The target was the Fe2OG dioxygenase domain of the alpha-ketoglutarate-dependent dioxygenase AlkB homolog from Caulobacter vibrioides.

Target sequence: PPDSCLVNLYRDGARMGLHQDRDEADPRFPVLSISLGDTAVFRIGGVNRKDPTRSLRLASGDVCRLLGPARLAFHGVDRILPGSSSLVPGGGRINLTLRRAR

Starting minibinder sequence: MSIILSKDIPKSDSEKIKINLAGLLANWDNAEDVMKRLSKENRKVLVKLVLKVIEKVPEKKITSVEVTVDEDGVLHLDV

Predicted starting complex, target first:
Amino acid sequence: PPDSCLVNLYRDGARMGLHQDRDEADPRFPVLSISLGDTAVFRIGGVNRKDPTRSLRLASGDVCRLLGPARLAFHGVDRILPGSSSLVPGGGRINLTLRRAR
Amino acid sequence: MSIILSKDIPKSDSEKIKINLAGLLANWDNAEDVMKRLSKENRKVLVKLVLKVIEKVPEKKITSVEVTVDEDGVLHLDV
């Protein structure tokens, strides 16, 4: 069971640089990312900073899990596709990241 | 199955905001199924509640807040 949820709101022009989610005590628990609103161009690489990356789109309603080999993969958000959803008033993307911090 | 808690819109900055994601939080593997079953209207309710959480925090290009999840799967924001 997760004990923490990070709530993120991305506005037009928002980006999130490549990073790892490694602050958690036990990395065998997954990180669960729930997307709502505008589509994000999500980027994911490997466990080493210089590993090749690839992008994929996370649309409203998409769930992304970081587990197993991908749990410590570097990842980020290159951009939000403005107007790709009308779900969020005023535009934007909401991300709910569920994790077990302790 | 998860139930999005229906509640009055908070009228005070000191009110705690609860979001019930019990179905998602009780079973990590069911998150995709829960999201597929959420109606368009339930997604709007969830977005509205999340925005109420975020409005308590100064706006940035990426506004972030971390909330505690209790044993029943309810999100709590202490502001």
């Amino acid at each position: 069971p997760p004990d923490s949820c990070l709530v993120n709101l991305y506005r037009d022009g928002a980006r999130m640089g490549l990073h790892q989610d490694r602050d958690e005590a036990d990395p065998r628990f997954p990180v669960l990312s729930i997307s709502l609103g505008d589509t994000a161009v999500f980027r994911i690489g490997g466990v080493n900073r210089k590993d090749p990356t690839r992008s994929l789109r996370l649309a409203s309603g998409d769930v992304c899990r970081l587990l197993g080999p991908a749990r410590l993969a570097f990842h980020g958000v290159d951009r939000i596709l403005p107007g790709s959803s009308s779900l969020v008033p005023g535009g934007g993307r909401i991300n709910l990241t569920l994790r077990r911090a302790r | 199955m998860s139930i999005i808690l229906s509640k009055d819109i908070p009228k005070s900055d000191s009110e705690k905001i609860k979001i019930n994601l019990a179905g998602l939080l009780a079973n990590w593997d069911n998150a995709e199924d829960v999201m597929k079953r959420l109606s368009k209207e339930n997604r709007k309710v969830l977005v509205k509640l999340v925005l109420k959480v975020i409005e308590k925090v100064p706006e940035k290009k990426i506004t972030s807040v971390e909330v505690t999840v209790d044993e029943d799967g309810v999100l709590h924001l202490d502001v």

Every structure here was predicted, and every binding outcome was inferred from those models rather than measured.

## Step 1: K44I+T63L

With K44I+T63L, the binder was predicted to bind more weakly than the starting design, which remained the baseline. In the binder, Lys44 on helix 2 had grazed target Leu87, and Thr63 on strand 2 had shared a backbone hydrogen bond with target Leu9. The variant could not be placed reliably on the target, so its contacts offered no explanation, and neither replacement could be blamed alone.

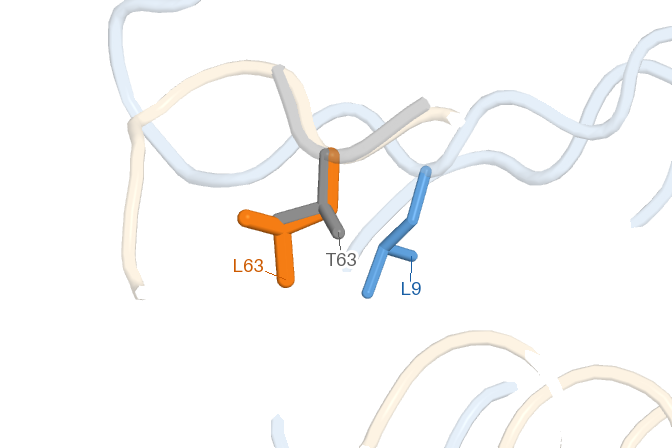
T63L is shown near target Leu9, with the old side chain gray, the new one orange and the target residue blue. These views use one predicted model apiece and draw its polar contacts as dashes; a bond that most other predictions lack is treated as absent in the text.

## Step 2: V67A

V67A gave far tighter predicted binding and became the baseline. Val67, on binder strand 2, had both packed against target Cys5 and hydrogen-bonded to its backbone. Alanine kept only the hydrogen bond, while the binder loop from Glu59 to Lys61 gained contacts with target Arg11 and Asp12. Although two hydrophobic contacts were lost elsewhere, the smaller side chain may have let the paired strands settle together more comfortably.

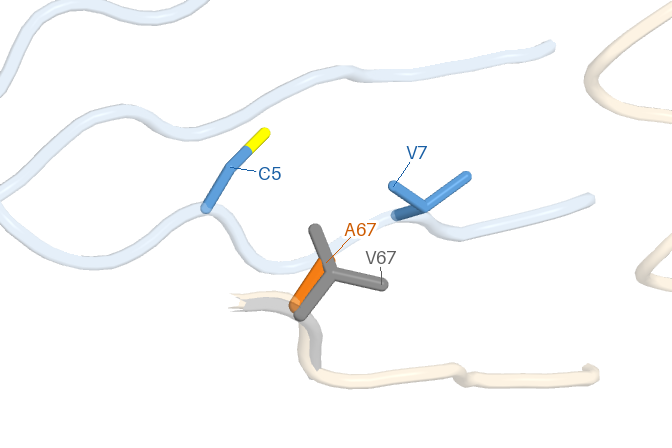
V67A is shown with target Cys5 and Val7.

## Step 3: E66H

The E66H variant was predicted to bind far more weakly and was dropped. Glu66 on binder strand 2 had made a hydrogen bond to target Ser4 and a salt bridge with target Arg99. Histidine only brushed target Cys5, Leu6 and Arg99, and several binder loop contacts with target Arg11 disappeared. The rigid ring may have fitted poorly, so this step did not establish that an acid was required.

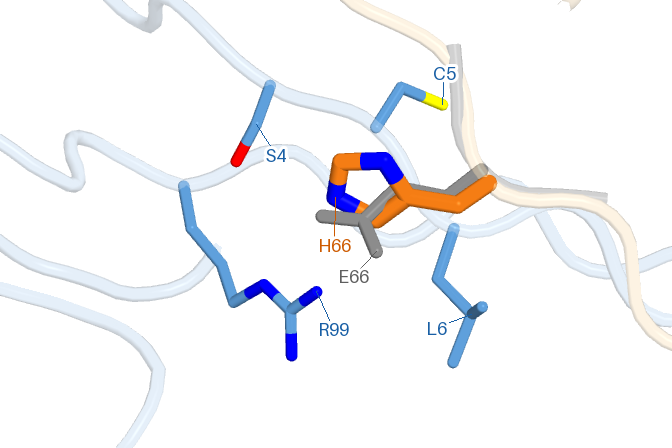
E66H appears beside target Ser4, Cys5, Leu6 and Arg99.

## Step 4: L24Y

L24Y made predicted binding much weaker, and leucine stayed. From a binder loop, Leu24 had rested against target Ile34, whereas tyrosine found no lasting partner. Its larger, polar-tipped ring probably suited this hydrophobic spot less well. Nearby binder residues Leu25 and Trp28 picked up contacts, but these did not compensate.

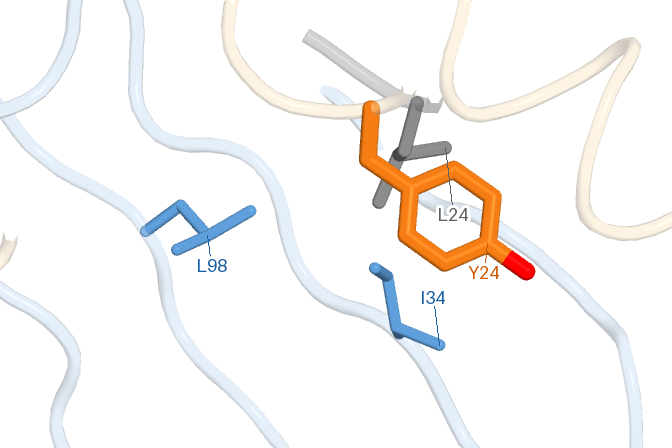
L24Y is drawn with target Ile34 and Leu98.

## Step 5: T63D

After T63D, the binder was expected to bind more weakly, so the baseline stood. Binder Asp63 kept the backbone bond to target Leu9 and exchanged threonine's hydrogen bond to target Arg11 for a salt bridge. Meanwhile, binder Lys61 lost its hydrogen bond to the backbone of target Asp12. Aspartate generally favors strands less than threonine does, which may have outweighed the new charge pair.

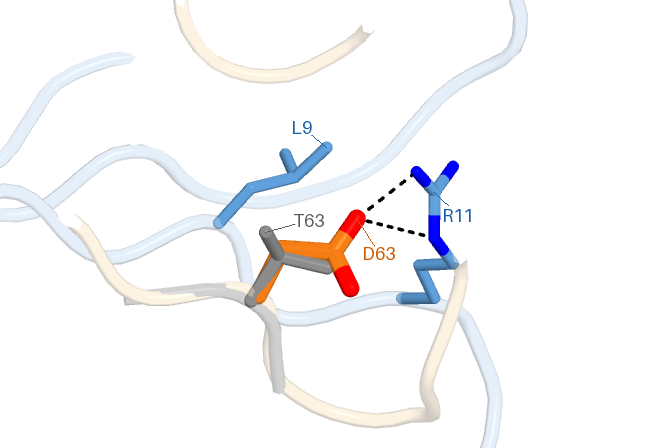
T63D is shown alongside target Leu9 and Arg11.

## Step 6: V50L+I54F

The V50L+I54F variant was predicted to bind more tightly, and both replacements were carried forward. On binder helix 2, Leu50 kept valine's contacts with target Val7 and Ile94 and also reached Leu96. Binder Phe54 lay across target Val7, Asn8 and Leu9, where isoleucine had met only Leu9. The larger side chains plausibly covered this mostly nonpolar surface better, despite a few lost contacts elsewhere. Neither was tested alone, so the gain belonged to the pair.

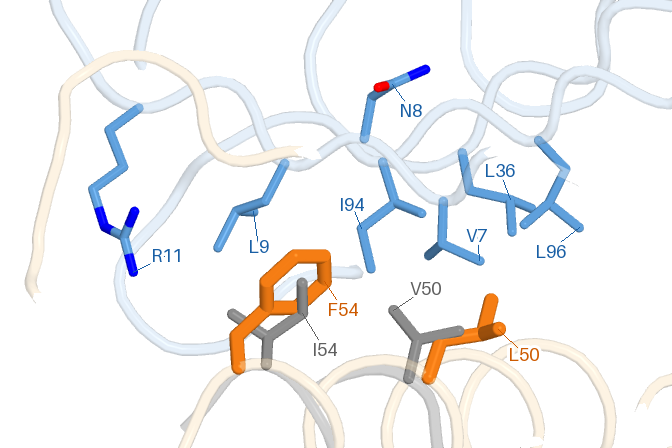
V50L+I54F is shown among target residues including Val7, Asn8, Leu9, Ile94 and Leu96.

## Step 7: D72E

D72E left predicted binding about the same and was not kept. Neither aspartate nor glutamate at this binder loop position made a persistent contact with the target. Lengthening the side chain by one carbon while keeping its charge presumably changed little at the interface.

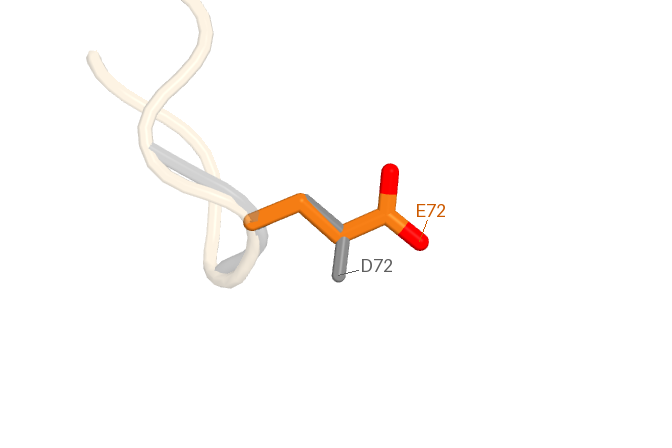
D72E is shown with no target residue close enough to draw.

## Step 8: R43Q

Predicted affinity hardly moved with R43Q, and the baseline retained arginine. Arg43 on binder helix 2 had leaned on target Leu87. Glutamine instead met target Leu36, Ser60 and Gly61, forming a hydrogen bond to Ser60. Elsewhere in the binder, Leu24 and Asn27 gained contacts while Ala31 and Glu32 lost some, suggesting a roughly even trade.

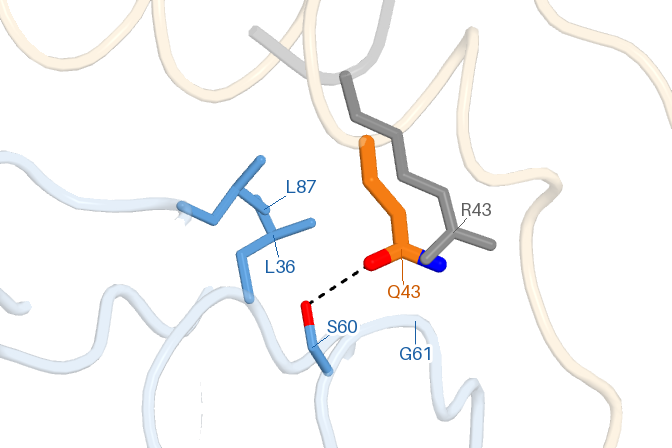
R43Q appears with target Leu36, Ser60, Gly61 and Leu87.

## Step 9: K60E

The K60E variant was predicted to bind about as tightly as the baseline and was set aside. Lys60, in the binder loop before strand 2, had made a backbone hydrogen bond with target Arg11, which glutamate only skimmed. Placing an acid near that arginine produced no salt bridge, and the lost hydrogen bond seemed to matter little.

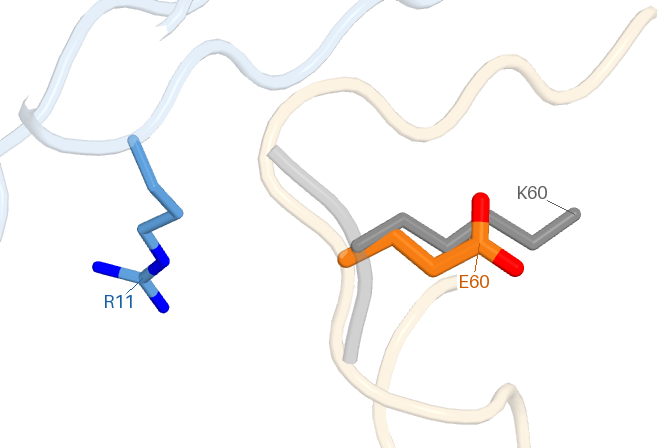
K60E is drawn next to target Arg11.

## Step 10: E66M+L77F

Together, E66M+L77F made no appreciable difference to predicted binding, and the pair was not adopted. Binder Met66 stayed against target Leu6 but gave up glutamate's polar bonds to target Ser4 and Arg99. On binder strand 3, Phe77 packed against target Val7, which leucine had scarcely reached. The replacements could have been individually neutral or could have offset each other, and this step could not distinguish the two.

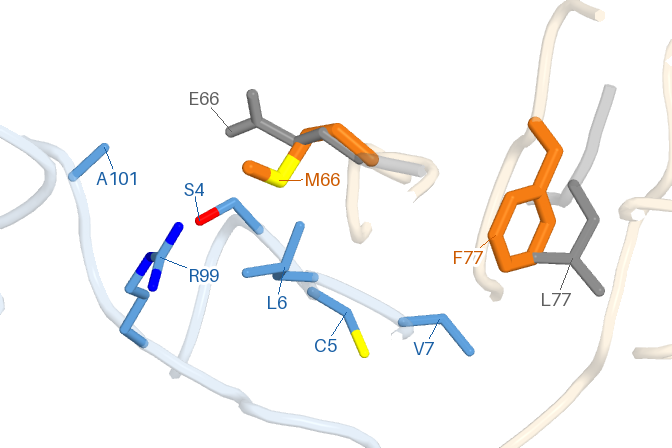
E66M+L77F is shown with target residues including Ser4, Leu6, Val7 and Arg99.

## Step 11: L25A

With L25A, the binder was modelled as binding more weakly, so leucine remained. Both side chains at this binder loop position touched target Pro2, and the variant even gained contacts elsewhere, including binder Trp28 with target Leu98. The contacts therefore did not explain the decline. One possibility was that alanine buried less surface or supported the loop less well.

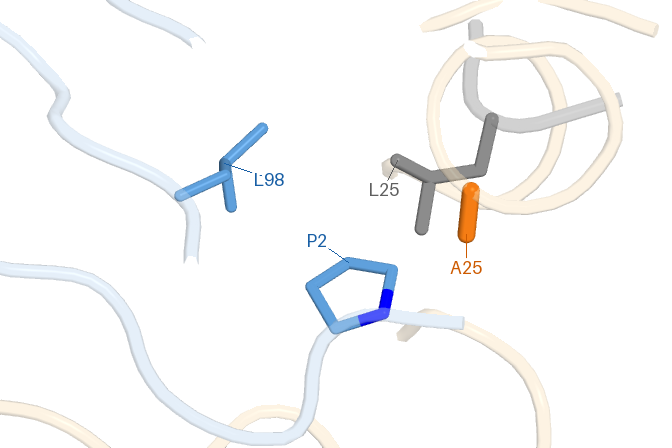
L25A appears near target Pro2 and Leu98.

## Step 12: M35K

M35K tightened predicted binding and entered the baseline. Met35 on binder helix 1 had lain against target Ile34, Gly61 and Val63. Lysine kept the Val63 contact and formed a salt bridge with target Asp62, while nearby packing shifted. It probably suited this mixed surface because its carbon chain could rest on the valine while its charged tip reached the acid.

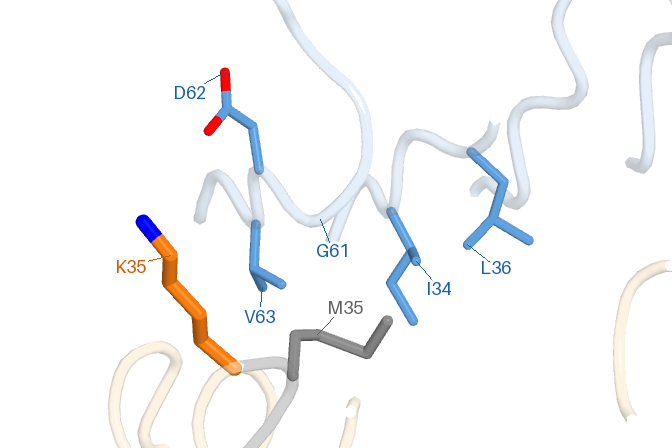
M35K is shown with target Ile34, Leu36, Gly61, Asp62 and Val63.

## Step 13: E59D

E59D had essentially no effect on predicted affinity and was not retained. Glu59 in the binder loop had formed a salt bridge with target Arg11, but the shorter aspartate made only glancing contact. The bridge apparently contributed little, as often happens when water competes for both charges.

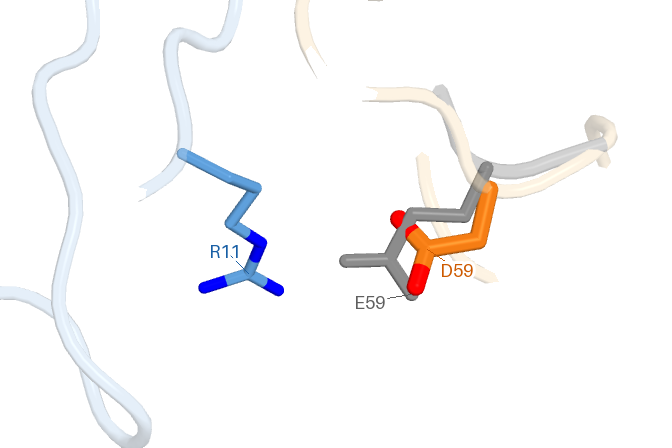
E59D is drawn beside target Arg11.

## Step 14: E66M

On its own, E66M left expected binding essentially unchanged, and glutamate stayed. Binder Met66 traded the bonds to target Ser4 and Arg99 for packing against target Leu6. Those polar bonds thus looked replaceable. The large penalty in step 3 more likely reflected histidine's shape, or its failure to offer comparable packing, than the loss of charge alone.

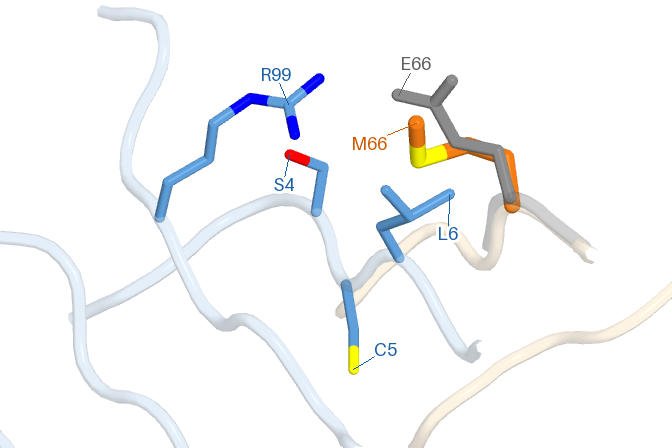
E66M appears with target Ser4, Cys5, Leu6 and Arg99.

## Step 15: V65W

The V65W variant was predicted to bind more weakly and was discarded. Tryptophan on binder strand 2 preserved valine's backbone bond to target Val7 but added no packing. Binder Glu59 lost its salt bridge with target Arg11, although that loss had been tolerated in step 13. The contacts left the cause unclear, with crowding by the bulky ring one possibility.

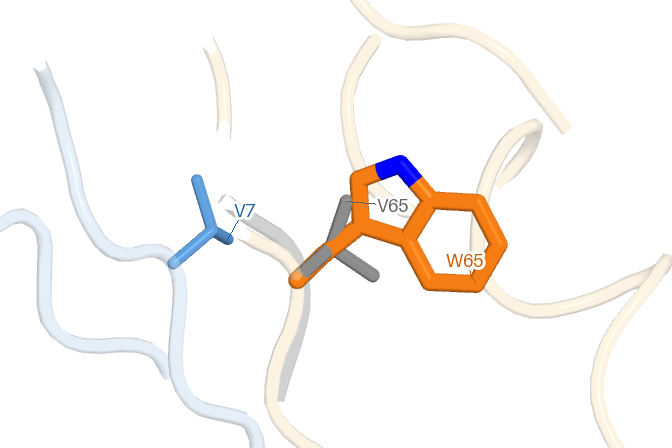
V65W is shown next to target Val7.

## Step 16: V34M

Computed binding stayed about level with V34M, so the baseline kept valine. Either side chain on binder helix 1 touched target Leu32, Ile34 and Val63. Surrounding contacts shuffled, with binder Arg43 moving from target Leu87 to Ser60. This hydrophobic patch seemed to accept the longer side chain without rewarding it.

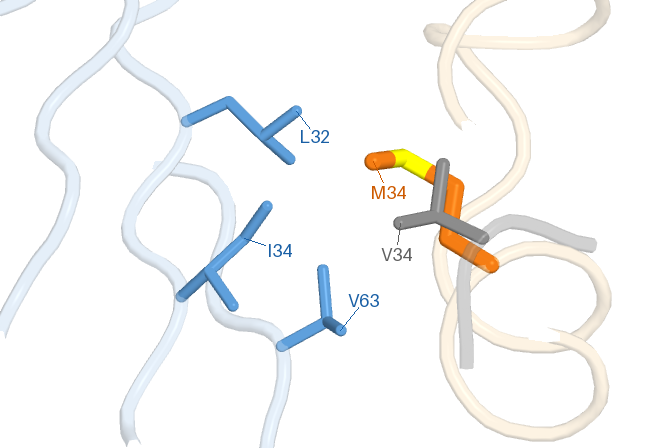
V34M is drawn with target Leu32, Ile34 and Val63.

## Step 17: K35G+L75Y

K35G+L75Y led to far weaker predicted binding, and neither replacement was kept. Binder Gly35 lost the salt bridge with target Asp62 and most of the contact with Val63. On binder strand 3, Tyr75 kept leucine's contact with target Cys5, added Ser4 and Leu98, and hydrogen-bonded to the backbone of target Pro2. However, binder Glu66 and Val69 both lost their hold on target Ser4. Glycine may have loosened helix 1, or tyrosine may have disturbed the strand pairing, but their effects were not separated.

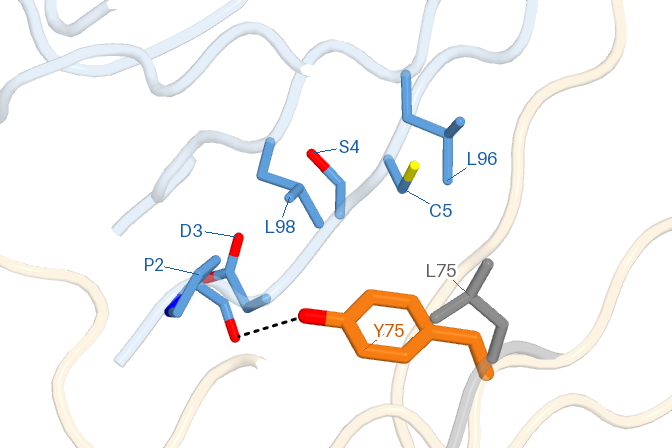
L75Y is shown among target Pro2, Asp3, Ser4, Cys5, Leu96 and Leu98.

## Step 18: E59M

With E59M, predicted affinity was much as before, and the baseline did not change. Methionine in this binder loop replaced the salt bridge to target Arg11 with a hydrophobic contact on target Leu9. Together with E59D, this suggested that the position did not depend on a charge pair.

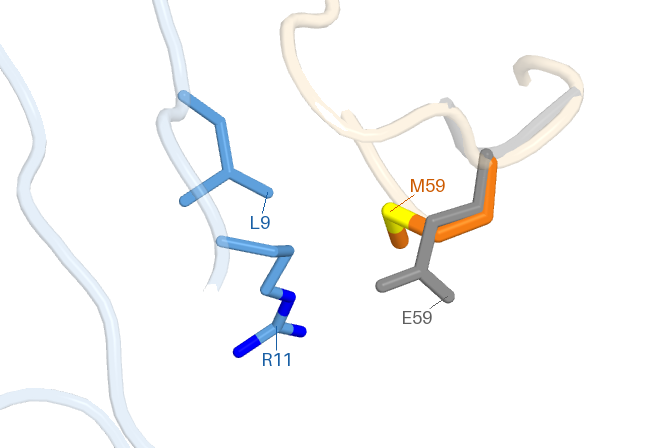
E59M appears alongside target Leu9 and Arg11.

## Step 19: L77F

With L77F alone, the binder was predicted to bind more tightly, and this became the baseline. Leu77 on binder strand 3 had lacked a stable target contact, whereas phenylalanine reached target Val7. Binder Val65 also gained packing on Val7, and binder Glu66 on target Leu6, though binder Leu51 lost target Val88. The ring plausibly filled a gap beside the paired strands. Its neutral showing in step 10 had come with Met66 and without Lys35 in the binder, so the benefit may have depended on context.

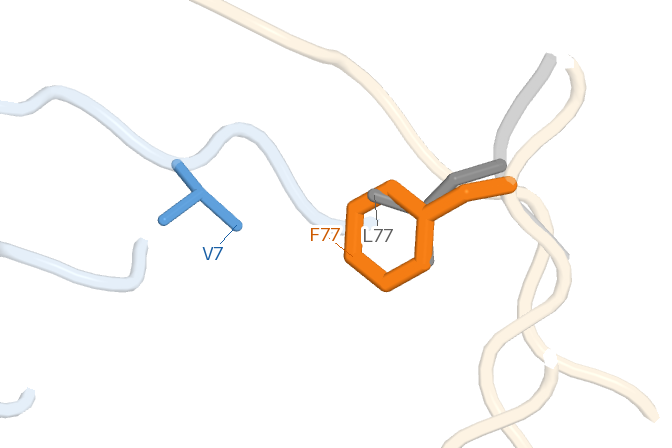
L77F is shown beside target Val7.

The best design overall carried M35K+V50L+I54F+V67A+L77F. It was predicted to bind far more tightly than the start, with a confidently modelled interface.

Final sequence: MSIILSKDIPKSDSEKIKINLAGLLANWDNAEDVKKRLSKENRKVLVKLLLKVFEKVPEKKITSVEATVDEDGVLHFDV

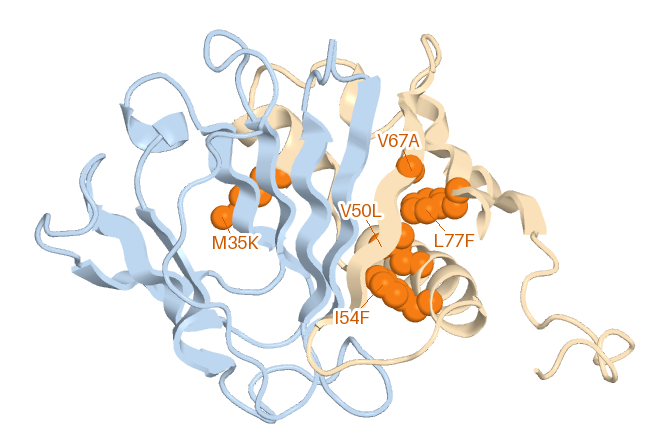
The whole final complex is shown with the target pale blue, the binder pale orange and the side chains that differ from the start as orange spheres.

Taken together, the predictions favored a binder strand paired along target Asp3 to Arg11, through backbone bonds from binder positions 61, 63, 65, 67 and 69. Along it, they preferred small alanine to valine at 67, threonine to aspartate at 63, and valine to tryptophan at 65. Binder position 66 accepted flexible glutamate or methionine, but not histidine.

Beside that strand, the models favored generous hydrophobic cover of target Val7, Leu9, Ile94 and Leu96, supplied by the binder's Leu50 and Phe54 as a pair and by Phe77. On binder helix 1, valine or methionine at 34 suited target Leu32, Ile34 and Val63, while lysine at 35 suited target Asp62. The replacements tried at binder positions 43, 59, 60 and 72 made little difference. In the loop before helix 1, the predictions favored keeping both leucines, avoiding tyrosine at 24 and alanine at 25. They also argued against K44I+T63L and K35G+L75Y as combinations.